# Fitting a minibinder to a ChsH2 zinc ribbon protein

How can a small protein cover a greasy surface without stranding the polar groups around it? The site on this target, a ChsH2 rubredoxin-like zinc ribbon domain-containing protein from Chloroflexota, mixes nonpolar side chains with arginines and long loops. Every structure and binding effect described here is computed, with none measured.

Target sequence: MNDDFVTAGVNLQFHYAAGAAASRFLCALRDEQKIFGARCPECRRVLAPARSFCPRCFVETNEWLEVGPGGTLSAFVAPPFAQLLEPALTLALIQLDGADTAFVHRLGEFDAPMLRRGLRVAPVFAASRQGHILDLAYFKPVEFDNAHSI

Starting binder, 69 residues: GIVVITIDIPEDDADVEEVLEIAEQLLPLLGIKKPVRFEIVKSKEAKESYAKQVLEKFLELVRKERSIQ

In silico complex, binder last:
């Protein structure tokens, strides 16, 4: 007897699915240099990137709100071969301020020894934006002021 | 053809939706145009940090697609 009770066969395609939330998200990146999420009306989770449908509650979303722009690094991967790419590629999971789901993106402008879970990061937007995910070029570490100075 | 990625998750941690949400973000970010199929396998010995596993599997796909050693 097979003990696997959850098997997902997913045929994911290249293009980003169209929808009101996805359109709002991409337009905000292109036109406003802002990151938007969508609130689930049932569980109240803020889904980032914005999605038209809450996958846990199976309801449509219809409330868009800005998240971030900063976030907290929760995980990253930087295998040696990916550092040989041009540009080098380091992938991250980022907890954006005000969001309740993981945001996946690449990191840039960092010193590798400084990467750790909990590091604060901020978005860097491309100067020329076309309405796709790389309008947000990468996240970079930010310096924190000492809590008792300014 | 279809690329198959196998993700091992702990038996008592069945957040398949999180795996799919991470994967959905990775396809356009990495420019992956081939269809990708996930096989989610529950295992008593699976790593608890399956989110990093997904990232690593996608980077390995990029490695293979670009013929990097």

Each trial makes replacements in the parent, the best design so far, and is compared with it. Replacements always belong to the binder.

## Strand 2 and the helical faces

What follows from K34S/V41I, when neither the binder's Lys34, in a loop, nor Val41, in strand 2, keeps steady contact with the target? The pair is predicted to be neutral, and the starting design remains the parent. The larger Ile41 reaches target Phe5, while binder Ile68 loses target Phe81, so gain and loss may cancel.

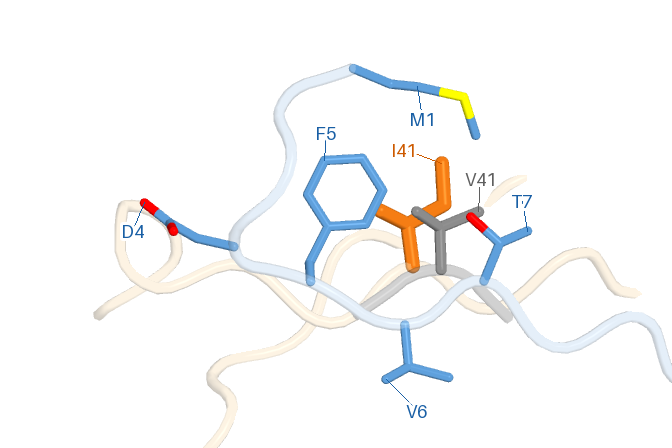
V41I beside target Phe5 and Val6, with the old side chain gray, the new one orange and target residues blue. Each close-up shows one of several predicted models, with close polar atoms joined by dashes; a bond that most other predictions lack is treated as absent in the text.

How does helix 1 respond to E17M/L20Y/L26W? Binder Glu17 rests against target Pro55 and Leu26 against target Val104, while Leu20 has no steady partner. The modelled interaction gets much weaker. Trp26 reaches target Leu91 and His105 and hydrogen-bonds to the Val104 backbone, and Met17 meets target Arg56. However, the binder shifts, and its Gln25 loses hydrogen bonds to the backbone of target Ala102 and Val104. The bulky indole may push the helix out of place.

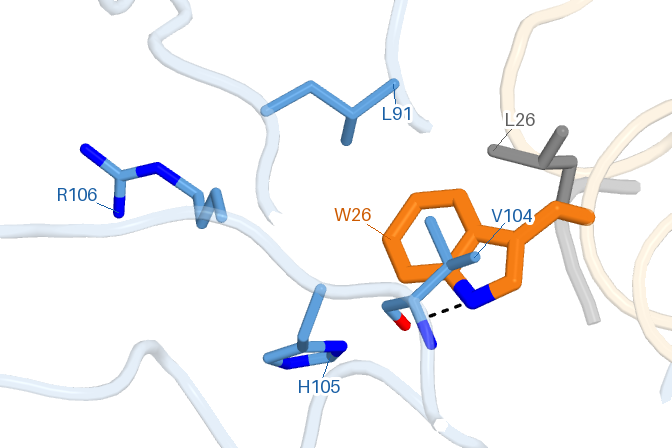
L26W with target Leu91, Val104, His105 and Arg106.

What does V41I/K52E do, pairing the strand replacement with a charge reversal at Lys52, a helix 2 residue lying against target Ala75 and Val77? Predicted binding is about the same. Glu52 keeps both neighbours and forms a salt bridge with target Arg117, and Ile41 again meets target Phe5. An exposed ion pair may earn little because water already satisfies both charges.

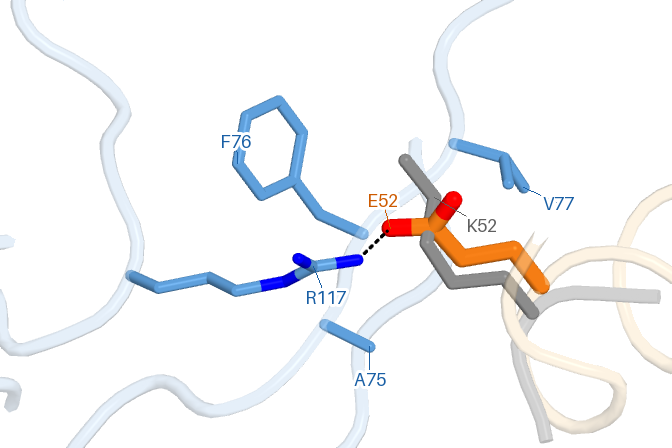
K52E with target Ala75, Val77 and Arg117.

What about E21R/L29A, in helix 1, where Glu21 touches target Pro55 and Leu29 covers target Val104 and His105? This variant severely underperforms in silico. It cannot be placed reliably on the target, so its contacts are unknown. Alanine plausibly leaves a hydrophobic gap, and arginine may be repelled by target Arg51.

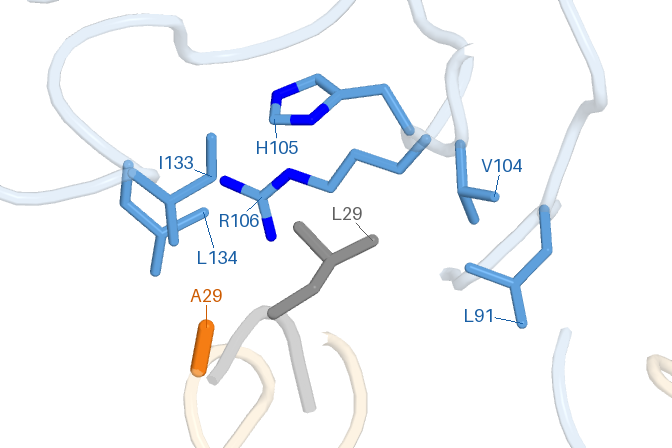
L29A, with the variant laid onto the parent's pose, near target Val104 and His105.

## The rim of the site

Does P28D/I68L matter, given that Pro28 in helix 1 only grazes target Tyr16 and Ile133, and Ile68 in the binder's tail touches target Phe81 and Leu85? The change is predicted to be neutral. Asp28 settles against target Tyr16, while Leu68 has no steady contact, suggesting that the tail contributes little.

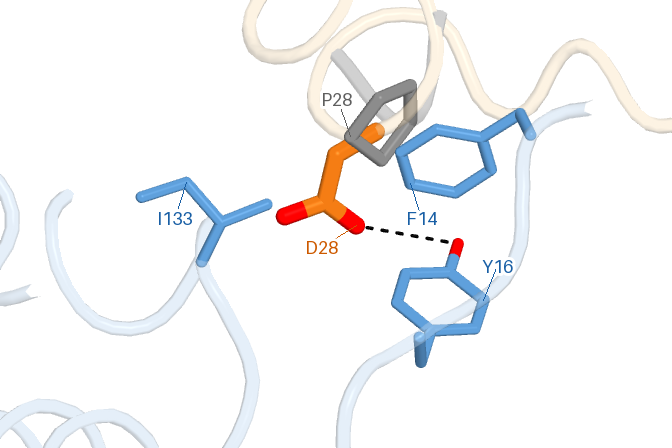
P28D with target Phe14, Tyr16 and Ile133.

What happens with D15Q/K34V, in loops where binder Asp15 forms a salt bridge with target Arg56 and Lys34 has no partner? The variant performs like the parent in silico. Neither new residue holds a target contact, so this salt bridge appears dispensable.

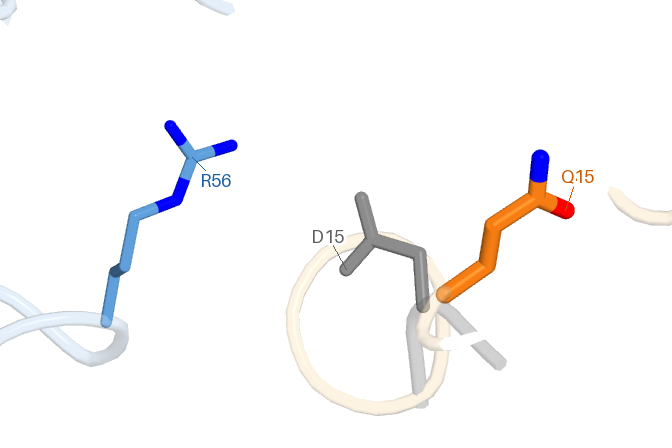
D15Q near target Arg56.

What comes of K33E/P35N/F58L, where binder Lys33 and Pro35, in a loop, and Phe58, in helix 2, all lack steady target contact? The set is predicted to weaken binding. The new residues also stay clear of the target, so contacts do not explain the loss. Proline restricts a loop and phenylalanine can fill a core, so the binder's own shape may suffer.

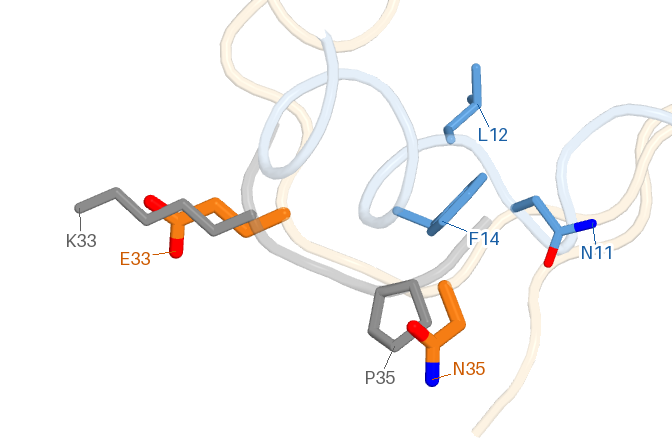
P35N and K33E near target Asn11, Leu12 and Phe14.

## The hydrophobic patch and its border

How does I22L/L55W/L59I fare? Binder Ile22 touches target Leu93 and Val104. In helix 2, Leu55 sits on target Val77, Leu91, Ala92 and Leu93, and Leu59 on target Val77, Pro79, Phe81, Leu89 and Leu91. The combination is predicted to be strongly deleterious, and no dependable bound arrangement emerges. All the new side chains are hydrophobic, so shape is the likely problem: tryptophan is much larger, and leucine and isoleucine branch at different carbons.

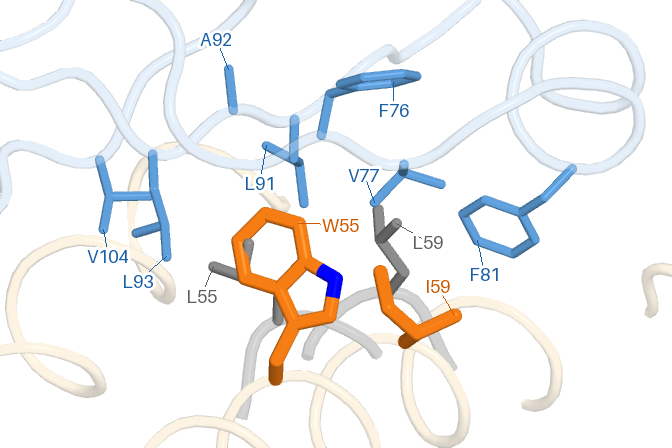
L55W and L59I with target Val77, Phe81, Leu91 and Leu93.

What is the effect of P28L/K33E/R63K, with binder Pro28 skimming target Tyr16 and Ile133, Lys33 free, and Arg63 in helix 2 against target Phe81? Modelled binding changes little. Leu28 engages both target neighbours more fully, and Lys63 keeps Phe81. Since K33E is tolerated here, P35N or F58L more likely accounts for the earlier loss.

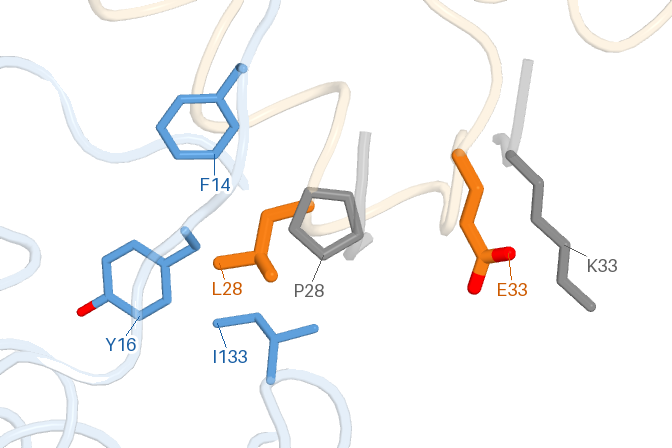
P28L and K33E with target Phe14, Tyr16 and Ile133.

What does V16A/L59E/E60V bring, when binder Val16 is free, Leu59 fills the patch around target Phe81 and Leu91, and Glu60 just brushes target Phe81? It is predicted to diminish binding sharply. Glu59 retains only target Val77, and neither Ala16 nor Val60 holds a contact. A carboxylate is costly to strip of water and finds no compensating charge in this patch, making L59E the likeliest cause.

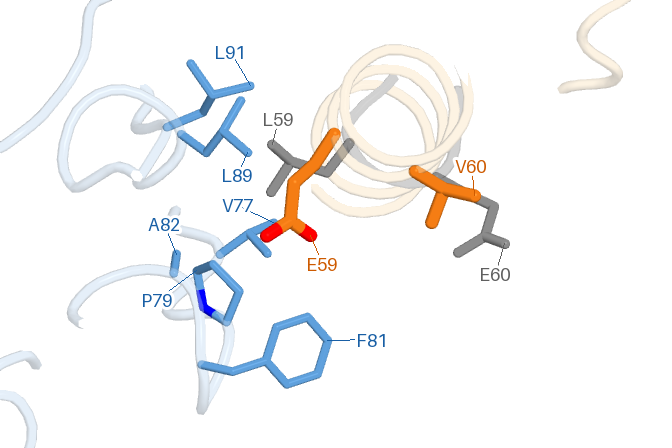
L59E and E60V with target Val77, Pro79, Phe81 and Leu91.

How does the complex respond to A23S/L30F/F38R? In helix 1, Ala23 has no target partner and Leu30 touches target Leu91, while Phe38 in strand 2 lies loosely by target Gly9, Val10 and Leu12. The variant underperforms in silico. Phe30 adds target Leu89 and Arg38 only grazes target Leu12, but the binder moves and its Leu29 leaves target Val104. Either crowding at 30 or charge at 38 could be responsible.

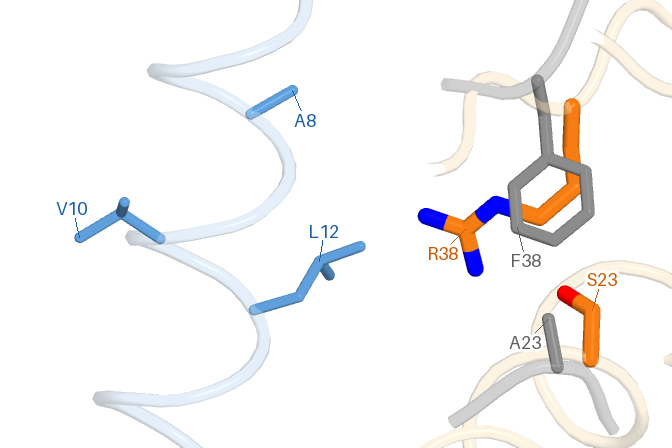
F38R and A23S near target Ala8, Val10 and Leu12.

What do the aromatic rings of L30W/R37Y/L59F do, where binder Leu30 meets target Leu91, Arg37 skims target Val10, and Leu59 occupies the hydrophobic patch? The modelled interaction gets far weaker. Phe59 adds target Ala82 and Tyr37 engages target Gly9 and Val10, but Trp30 trades target Leu91 for Leu89. Binder Leu29 loses both target Val104 and His105, suggesting that the rings prop it away from the surface.

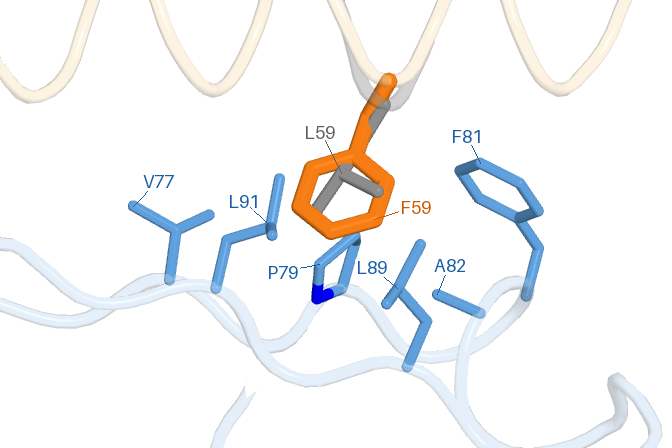
L59F with target Val77, Pro79, Phe81, Ala82, Leu89 and Leu91.

## The arginine edge and the helix 2 flank

What results from D15T/E21D, with binder Asp15 paired with target Arg56 and Glu21 resting on target Pro55? The pair is predicted to strengthen binding, and this variant becomes the parent. Thr15 has no steady contact, but Asp21 forms a salt bridge with target Arg51, and binder Glu17 gains one with target Arg45. The acids may now align better with the arginines, though neither replacement is tested alone.

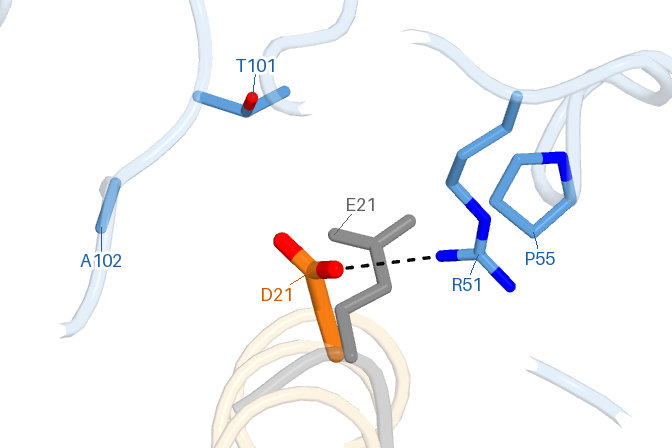
E21D with target Arg51, Pro55, Thr101 and Ala102.

How does V16D/V41I/E56L compare, given that binder Val16 and Val41 lack steady contacts and Glu56 in helix 2 touches target Val77? It outperforms the parent in silico and takes its place, keeping D15T/E21D. Leu56 covers target Val77 and Pro79, Ile41 meets target Phe5, and Asp16 stays free. Binder Leu59 also gains target Ala82, and Glu60 gains target Phe81. V41I appeared in neutral trials before, so extending the nonpolar face with Leu56 is a plausible explanation, though Asp16 may contribute.

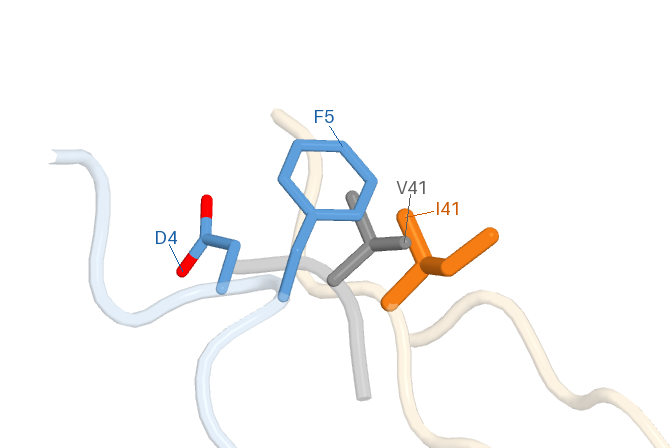
V41I with target Asp4 and Phe5.

## Across both helices

What follows from D16I/E17D/L59K? Binder Asp16 is free, Glu17 pairs with target Arg45 and Arg56 and touches Pro55, and Leu59 contacts target Pro79, Phe81, Ala82, Leu89 and Leu91. A large drop in binding is predicted. Asp17 only brushes target Arg56, while Lys59 abandons leucine's partners for target Val77 and a hydrogen bond to the target's Ala78 backbone. The patch seems no better suited to positive charge than to negative.

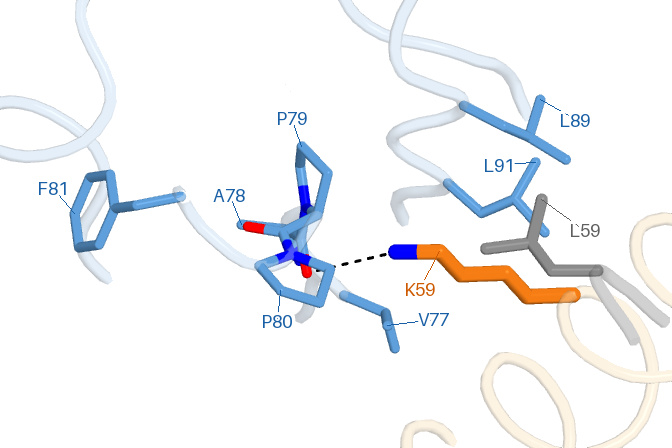
L59K with target Val77, Ala78, Pro79, Phe81 and Leu91.

What happens with E24F/Q25M/A51F? Binder Glu24 touches target Leu12, and Ala51 in helix 2 touches target Leu93. Gln25 lies against target Pro49 and Val104 and hydrogen-bonds to the target backbone at Ala102 and Val104. The set is predicted to be highly deleterious. Phe51 spreads across the target's strands and Phe24 adds target Gln13, but the binder shifts and its Ile22 loses target Leu93. Met25 cannot reproduce the amide's hydrogen bonds, and their loss, perhaps with crowding at 51, probably outweighs the added surface.

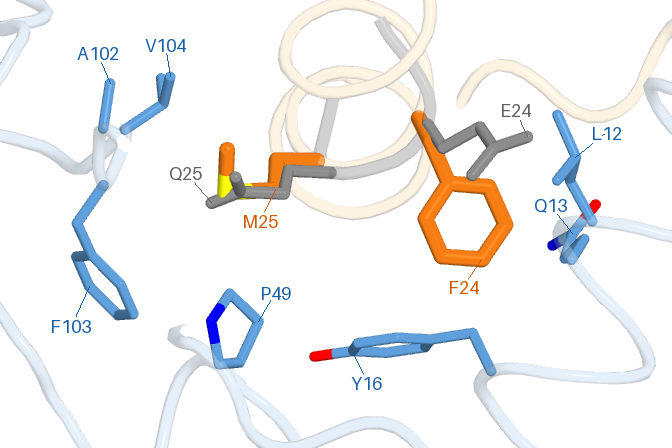
Q25M and E24F with target Leu12, Gln13, Pro49, Ala102 and Val104.

Where does D21S/I22L/F58M lead, with binder Asp21 paired with target Arg51, Ile22 against target Leu93 and Val104, and Phe58 grazing target Leu12? The modelled interaction weakens greatly. Ser21 only skims Arg51, Leu22 keeps just Val104, and Met58 has no steady contact. The binder moves, loosening helix 1 from target Val10, Gln13 and Phe14. I22L and a replacement of Phe58 each featured in earlier losses, so both are suspects.

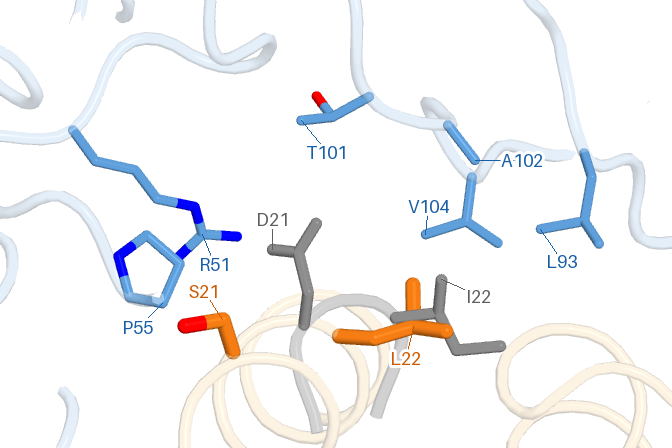
I22L and D21S with target Arg51, Leu93 and Val104.

What does E17D/D21M/P28I change, when binder Glu17 pairs with target Arg45 and Arg56, Asp21 with target Arg51, and Pro28 touches target Phe14 and Tyr16? The predicted effect is neutral, and the parent stays. Asp17 keeps its salt bridges, Met21 lies along target Arg51, Pro55 and Thr101, and Ile28 meets target Ile133. Nonpolar contact, and new bonds from binder Thr15 and Glu18 to target Arg56, may offset the lost ion pair at 21. The tolerance of Asp17 also points toward Lys59 as the cause of the earlier drop.

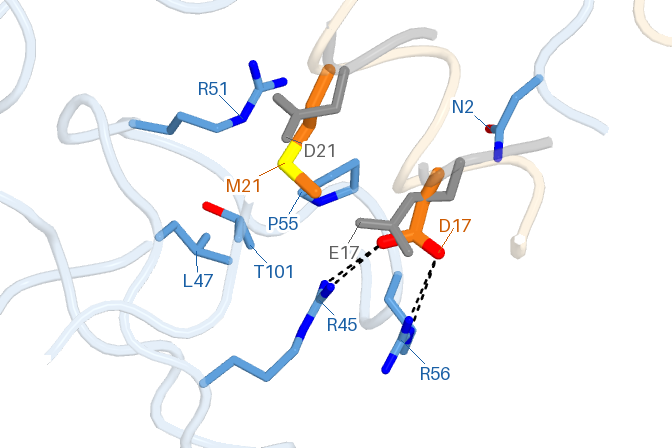
E17D and D21M with target Arg45, Arg51, Pro55, Arg56 and Thr101.

## What this target wants

The best design carries D15T/V16D/E21D/V41I/E56L. It outperforms the starting binder in silico, and its interface is predicted with confidence.

Its sequence: GIVVITIDIPEDDATDEEVLDIAEQLLPLLGIKKPVRFEIIKSKEAKESYAKQVLLKFLELVRKERSIQ

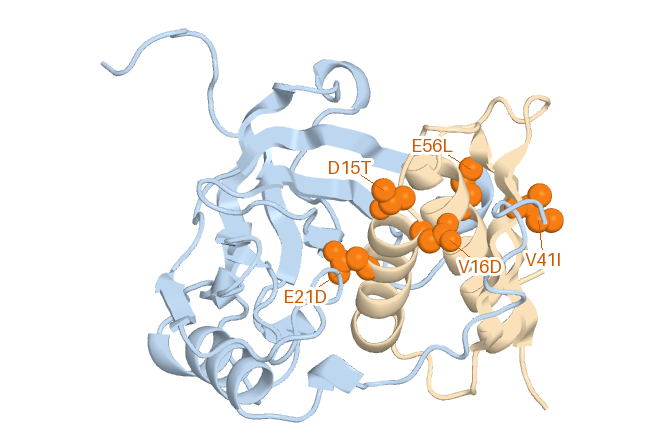
The final complex, with the target pale blue, the binder pale orange and side chains that differ from the start as orange spheres.

The predictions favor medium-sized aliphatic side chains over the target's hydrophobic strands. Binder Ile22, Leu26, Leu29 and Leu30 together cover target Leu91, Leu93, Val104 and His105. Binder Leu55, Leu56 and Leu59 cover target Val77, Pro79, Phe81 and the stretch from Leu89 to Leu93, with a small Ala51 alongside.

They also favor an amide at binder position 25, to bond with the backbone of target Ala102 and Val104, and an acid at 17 facing target Arg45 and Arg56. Position 21 suits aspartate, though methionine is tolerated. Binder Val36 and Phe38 form backbone hydrogen bonds with target Leu12 and Val10, while positions 28, 34 and 68 appear permissive.

The predictions argue against charge at binder position 59, large rings at 26, 30, 51, 55 or 59, and trimming Leu29. They also suggest leaving Ile22, Pro35 and Phe58 alone. These warnings are inferences from combined replacements, but one pattern recurs: extra contacts bring no predicted benefit when they come with helix 1 losing its own hold on the target.